Scientist: The target is the phosphocarrier protein HPr: MVEKNITIANPSGLHTRPAKRIVDVARAFASEITFIKEGRDGSAKNLLKLMKLGITLGNTITVRCEGEDESAALESISAALASLSE

The starting nanobody is: QVQLQESGGGSVQPGGSLTLSCAASGYPFINVYIGWFRQAPGKENEGVAAIFGYRGRTTYADSVKGRFTISRDNAKDTVYLRMNSLKPEDTAIYYCASGFTASLDPEDWDYWGQGTQVTVSS

Predicted structure:
């Protein structure tokens, strides 16, 4: 299991389009990928669960990856989050 | 700085084959999708195929399934589009693009190459 705290920097946070980009990357990995915000969590592979976390600009979340490809998953999700512009 | 360079375009007769290459640099290539898109004269840009760098998950447009194969060589940071059974309607400028999406919608992609011309005619 690996994890990292990431502060959300895109203006819209994880609304529909940004969240879908994260889901597309997350589904490429076998590992479980969980976003955690203030004691609530959701799978990064599930668009509705991600959106329900209410992640907005300036929030710090924990990205947790667990499985055979956990390190590659964390690296790719971190890059996808940093790529968000809207 | 992300850079994408297409190569392998040219002219071919109907039924022929061509392989396009997309060399990428400037970002951890394993962490992104690379896609092929095409634009024929007077038509909208449309998605053809996409591949993820880690484990090679692929997506294809219905119009090219069974004829085109997208593949990846991670040692060379290069993605290939092998095009078989080419038809005149495959004539277009072909672009590679990178992004964090499996979508075949051009608006969802971040970085674009300059394009390579493919012409299918007798």
């Amino acid at each position: 299991m690996v994890e990292k705290n990431i502060t959300i920097a895109n203006p819209s946070g994880l609304h529909t389009r940004p969240a879908k980009r994260i889901v597309d990357v997350a589904r490429a990995f076998a590992s479980e990928i969980t976003f955690i915000k203030e004691g609530r969590d959701g799978s990064a592979k599930n668009l509705l669960k991600l959106m329900k976390l209410g992640i907005t600009l300036g929030n710090t979340i924990t990205v947790r990856c667990e499985g055979e490809d956990e390190s590659a998953a964390l690296e790719s999700i971190s890059a996808a989050l940093a790529s968000l512009s809207e | 700085q992300v850079q994408l360079q297409e190569s392998g375009g040219g002219s071919v007769q109907p039924g022929g084959s061509l392989t396009l290459s997309c060399a990428a640099s400037g970002y951890p290539f394993i962490n992104v999708y690379i896609g092929w898109f095409r634009q024929a004269p007077g038509k909208e840009n449309e998605g053809v195929a996409a591949i993820f760098g880690y484990r090679g998950r692929t997506t294809y447009a219905d119009s090219v399934k069974g004829r085109f194969t997208i593949s990846r060589d991670n040692a060379k940071d290069t993605v290939y589009l092998r095009m078989n059974s080419l038809k005149p309607e495959d004539t277009a400028i072909y672009y590679c693009a990178s992004g964090f999406t499996a979508s075949l919608d051009p608006e969802d992609w971040d970085y674009w190459g300059q394009g390579t011309q493919v012409t299918v005619s007798s």

With each chain numbered sequentially, rather than by an antibody scheme, how does it sit?

Colleague: Every structure and binding outcome here is computed, not measured. The nanobody covers a mostly helical face. In CDR1, Asn31 hydrogen-bonds to HPr's Glu75 and Ser76, and Tyr33 to HPr's Asp24 backbone. In CDR2, Phe52 and Tyr54 meet HPr's Phe29. In CDR3, Phe100 lies across two helices, Thr101 and Ala102 bond to HPr's Asp24, and Asp108 and Asp110 pair with HPr's Arg17 and Arg21.

Scientist: What does the nanobody mutation R55G do?

Colleague: It is predicted to boost binding greatly, making this the current lead, on which mutants are built until one improves on it. CDR2 loses a salt bridge to HPr's Glu68, and glycine makes no lasting contact, but the binder's Phe52 now reaches HPr's Val25. Perhaps a more flexible loop settles better.

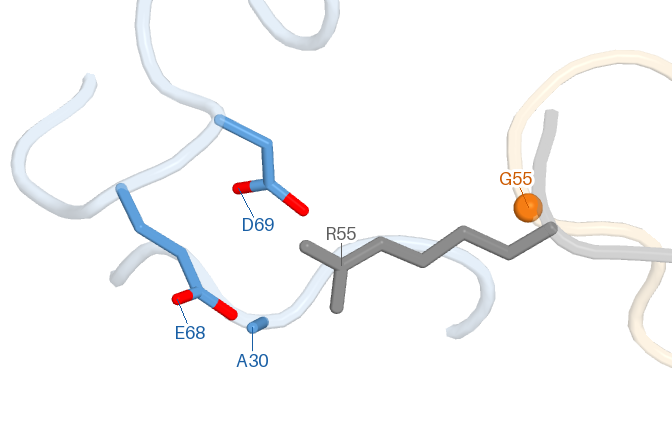
R55G, with the old side chain gray, the new residue orange, and HPr's Ala30, Glu68 and Asp69 blue. Each close-up shows one of several predicted models, with close polar atoms joined by dashes; the text goes by what most predictions agree on, which may be fewer bonds.

Scientist: And N31I+F52N+T101P?

Colleague: That mutant is far less likely to bind, by the model, and has no reliable pose. It removes side chains that hydrogen-bond to HPr's Ser76 and Asp24, plus the ring against HPr's Val25, Ala28 and Phe29. Any of these losses could matter.

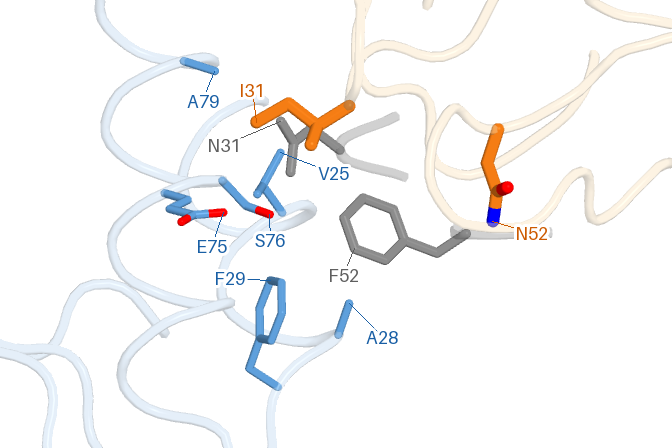
N31I+F52N beside HPr's Val25, Ala28, Phe29, Glu75 and Ser76.

Scientist: What about Y33N?

Colleague: Predicted binding diminishes sharply, leaving the placement uncertain. Tyrosine rests against HPr's Asp24 and bonds to its backbone; asparagine is probably too short to do both.

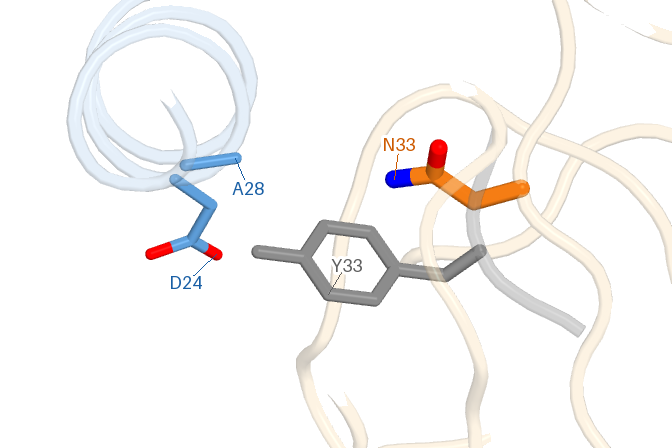
Y33N near HPr's Asp24 and Ala28.

Scientist: And Y33R?

Colleague: It too is predicted to diminish binding greatly, with no dependable pose. Arginine has length and hydrogen-bond donors, so the fit against HPr's Asp24 seems to need more than reach.

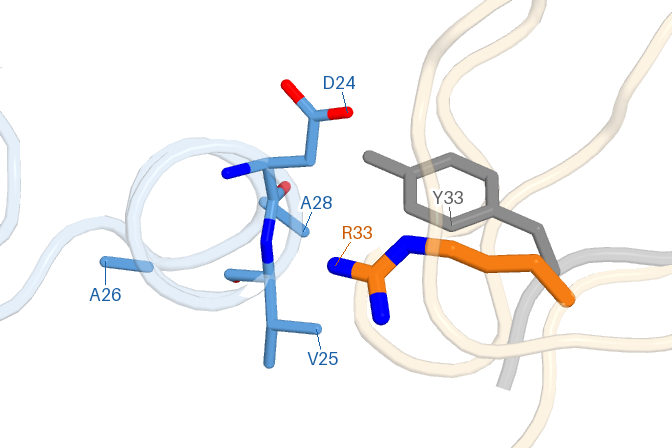
Y33R overlaid on the current lead's pose, near HPr's Asp24, Val25 and Ala28.

Scientist: How does N31L+Y33F+A102S fare?

Colleague: It is less likely to bind, by the model. Leucine still meets HPr's Glu75 and Ser76, with a backbone hydrogen bond to the latter. Phenylalanine touches HPr's Asp24 and Val25 but lacks the bonding hydroxyl, serine only grazes Asp24, and the binder's Phe52 loses Val25. Lost hydrogen bonding around Asp24 may be the cost.

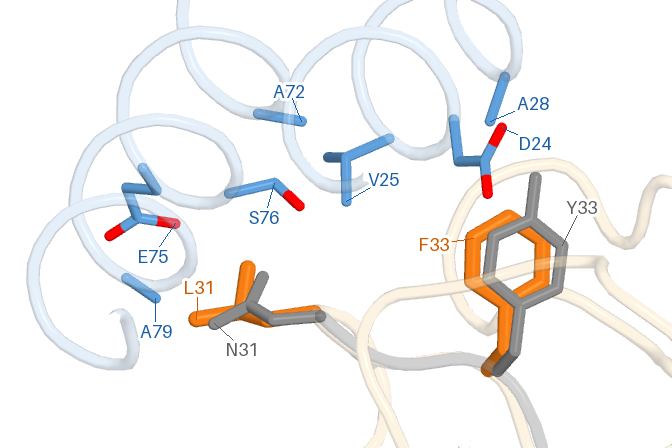
N31L+Y33F beside HPr's Asp24, Val25, Glu75 and Ser76.

Scientist: What happens with T101V?

Colleague: Modelled binding diminishes steeply, and no clear pose emerges. Valine has nearly threonine's shape without its hydroxyl, suggesting that this CDR3 hydrogen bond to HPr's Asp24 is important.

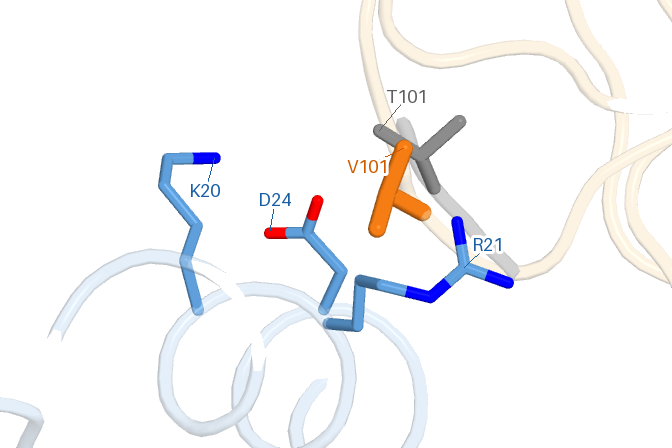
T101V overlaid on the current lead's pose, near HPr's Lys20, Arg21 and Asp24.

Scientist: And Y54N?

Colleague: The model makes binding much less likely and cannot place the mutant reliably. Tyrosine covers HPr's Phe29, Asp69 and Ala72, a surface that a small amide probably cannot span.

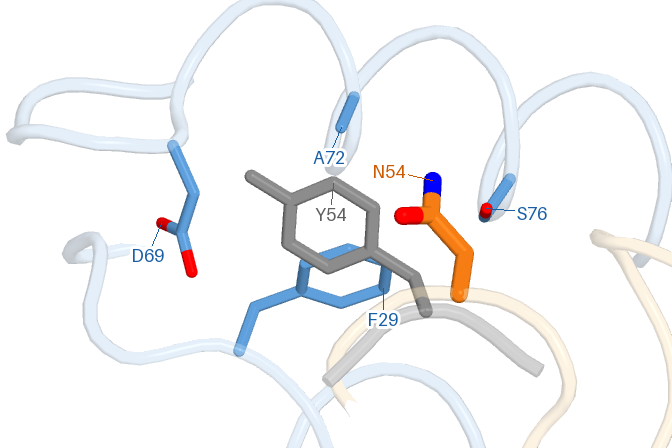
Y54N among HPr's Phe29, Asp69, Ala72 and Ser76.

Scientist: What about Y33F+F52Y?

Colleague: The pair is predicted to diminish binding greatly. The new tyrosine bonds to HPr's Ser76 but leaves Val25. The new phenylalanine touches that valine but loses the bond to HPr's Asp24 backbone, and the binder's Arg57 comes off HPr's Ala28. A new hydrogen bond apparently need not repay such losses.

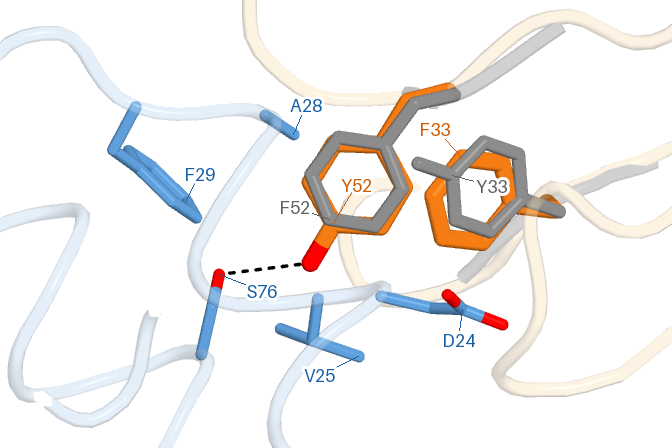
Y33F+F52Y beside HPr's Asp24, Val25, Ala28, Phe29 and Ser76.

Scientist: How about Y54D+R57F+D108S?

Colleague: Binding becomes far less likely, by the model, with no trustworthy pose. The mutations remove the ring on HPr's Phe29, the arginine bonded to its Arg27 backbone, and the charge paired with its Arg17. Their effects cannot be separated.

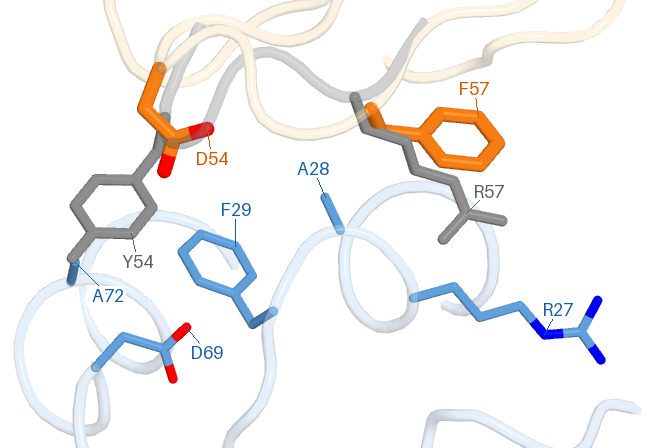
Y54D+R57F overlaid on the current lead's pose, near HPr's Arg27, Ala28, Phe29 and Asp69.

Scientist: And F100Y+A102N?

Colleague: This is predicted to boost binding, and both mutations join R55G in the current lead. Tyrosine keeps phenylalanine's contacts with HPr's Val25, Ala79, Ala80 and Ser83, while asparagine gives up alanine's backbone bond to HPr's Asp24 and hardly meets it. These contacts do not explain the gain.

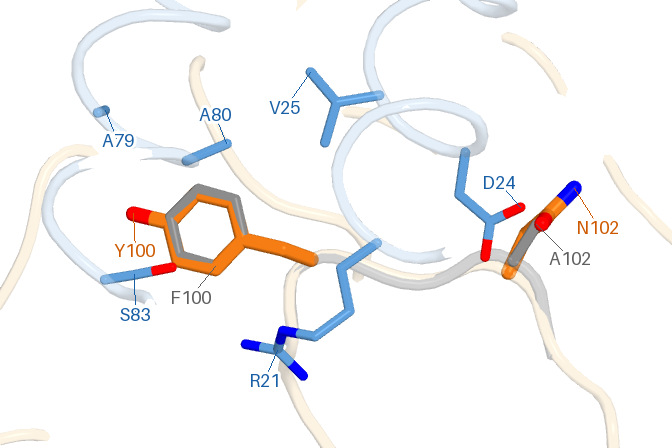
F100Y+A102N beside HPr's Asp24, Val25, Ala79, Ala80 and Ser83.

Scientist: What does R57W+T101D do?

Colleague: It greatly diminishes predicted binding, leaving the pose unresolved. Aspartate puts a negative charge where threonine bonds to HPr's Asp24, plausibly repelling it. Tryptophan may also fit poorly where arginine lies along HPr's Arg27 and Ala28.

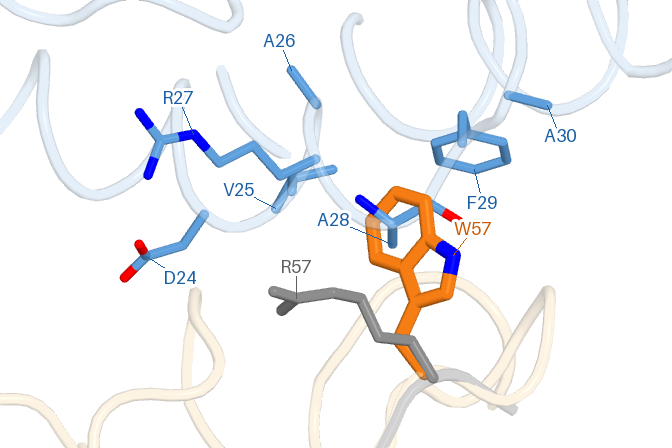
R57W overlaid on the current lead's pose, near HPr's Asp24, Arg27 and Ala28.

Scientist: What about F52Y alone?

Colleague: The mutant is much less likely to bind, by the model, and lacks a convincing pose. Phenylalanine's nonpolar patch, HPr's Val25, Ala28 and Phe29, seems to accommodate an added hydroxyl poorly.

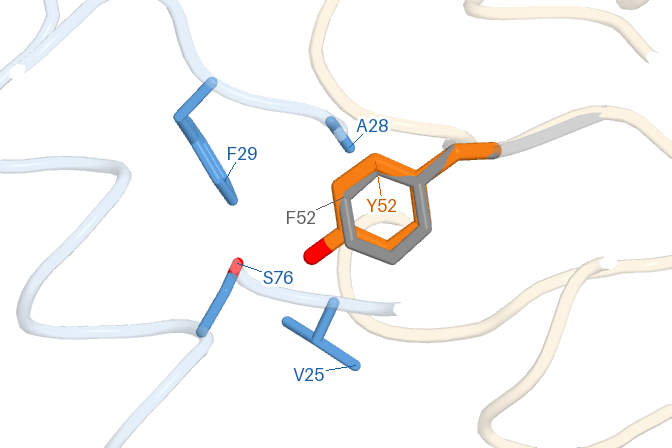
F52Y overlaid on the current lead's pose, near HPr's Val25, Ala28 and Phe29.

Scientist: And Y33I+Y54F+R57Y?

Colleague: Expected binding diminishes sharply, with no secure placement. Isoleucine cannot supply tyrosine's bond to HPr's Asp24 backbone, though the changes facing HPr's Phe29 and Arg27 could also contribute.

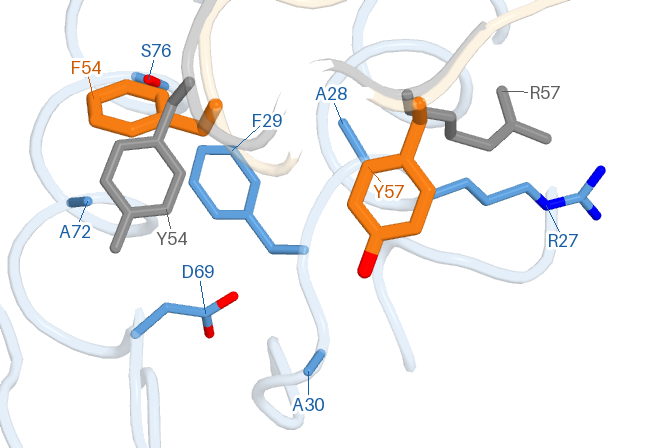
Y54F+R57Y overlaid on the current lead's pose, near HPr's Arg27, Ala28, Phe29 and Asp69.

Scientist: How does Y33D+N102S fare?

Colleague: The model finds it far less likely to bind and gives no firm pose. The binder's Asn102 only brushes HPr's Asp24, so suspicion falls on replacing tyrosine with an acid beside that acidic residue.

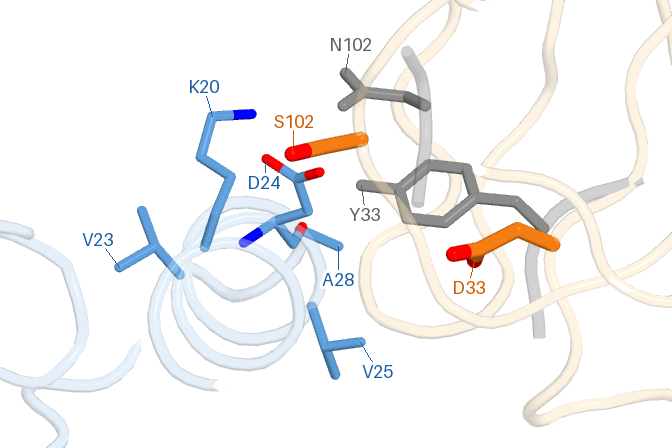
Y33D+N102S overlaid on the current lead's pose, near HPr's Lys20, Asp24 and Ala28.

Scientist: What about N31H+Y54W+Y100F?

Colleague: Together they are predicted to boost binding, and this becomes the current lead. Histidine keeps the bond to HPr's Ser76 and contact with Ala79, adding Glu75. Tryptophan covers the same residues as tyrosine, perhaps more fully, and the restored phenylalanine also reaches HPr's Arg21. No single mutation can take the credit.

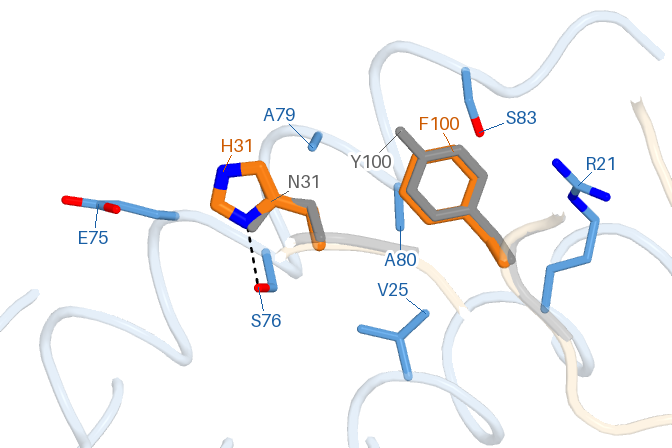
N31H+Y100F beside HPr's Arg21, Val25, Glu75, Ser76 and Ala79.

Scientist: And F52V+D110F?

Colleague: Predicted binding diminishes greatly, and the pose is uncertain. Valine offers less surface to HPr's Val25, Ala28 and Phe29, while phenylalanine cannot keep aspartate's salt bridge to HPr's Arg21.

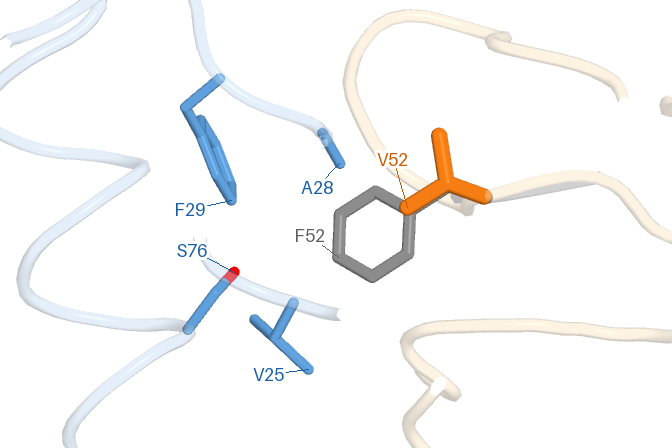
F52V overlaid on the current lead's pose, near HPr's Val25, Ala28 and Phe29.

Scientist: What does F52L do?

Colleague: It makes binding far less likely, by the model, with no settled pose. Leucine is hydrophobic too, so the patch around HPr's Phe29 appears to need the flat ring itself.

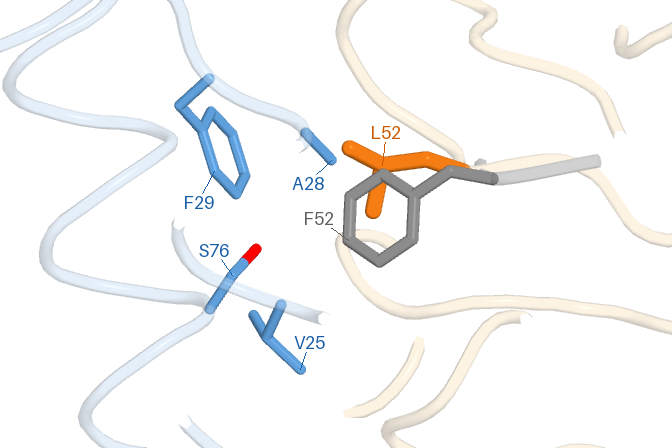
F52L among HPr's Val25, Ala28, Phe29 and Ser76.

Scientist: And W54Y+D110Y?

Colleague: That pair is predicted to diminish binding steeply, without a reliable placement. Tyrosine at binder position 54 serves earlier leads, so losing the charge opposite HPr's Arg21 is the likelier cause, though it is not isolated.

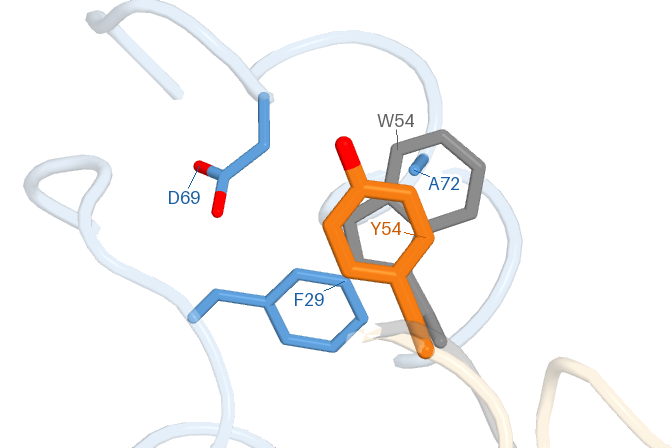
W54Y beside HPr's Phe29, Asp69 and Ala72.

Scientist: Which design comes out best?

Colleague: The one carrying N31H+Y54W+R55G+A102N. It has a confidently modelled interface and is predicted to be far more likely to bind than the start: QVQLQESGGGSVQPGGSLTLSCAASGYPFIHVYIGWFRQAPGKENEGVAAIFGWGGRTTYADSVKGRFTISRDNAKDTVYLRMNSLKPEDTAIYYCASGFTNSLDPEDWDYWGQGTQVTVSS

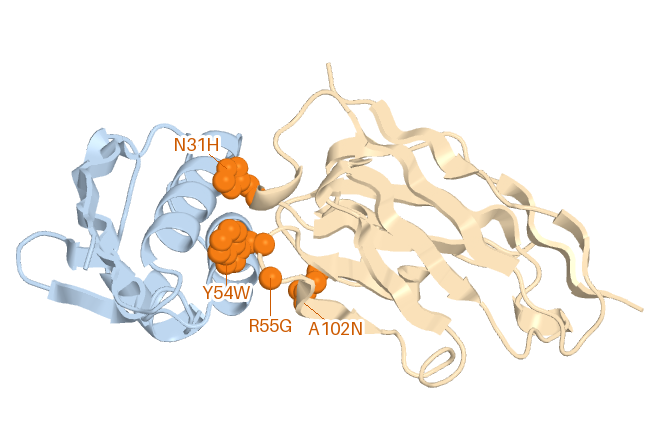
The final complex, with HPr pale blue, the nanobody pale orange, and side chains differing from the start as orange spheres.

Scientist: So what does HPr want from a binder?

Colleague: The predictions favor aromatic packing beside precise hydrogen bonds. On the binder, that means Phe52 against HPr's Val25, Ala28 and Phe29, a large aromatic at 54, and a ring at 100 spanning the helices. The hydroxyls of the binder's Tyr33 and Thr101 appear to anchor HPr's Asp24. Glycine is favored over arginine at binder position 55, and histidine fits at 31.

They also favor keeping the binder's Arg57, and its Asp108 and Asp110 opposite HPr's Arg17 and Arg21, though that evidence comes only from combined mutations. They argue against shrinking or hydroxylating the binder's Phe52, putting small polar residues at 54, and removing hydroxyls or adding acids beside HPr's Asp24.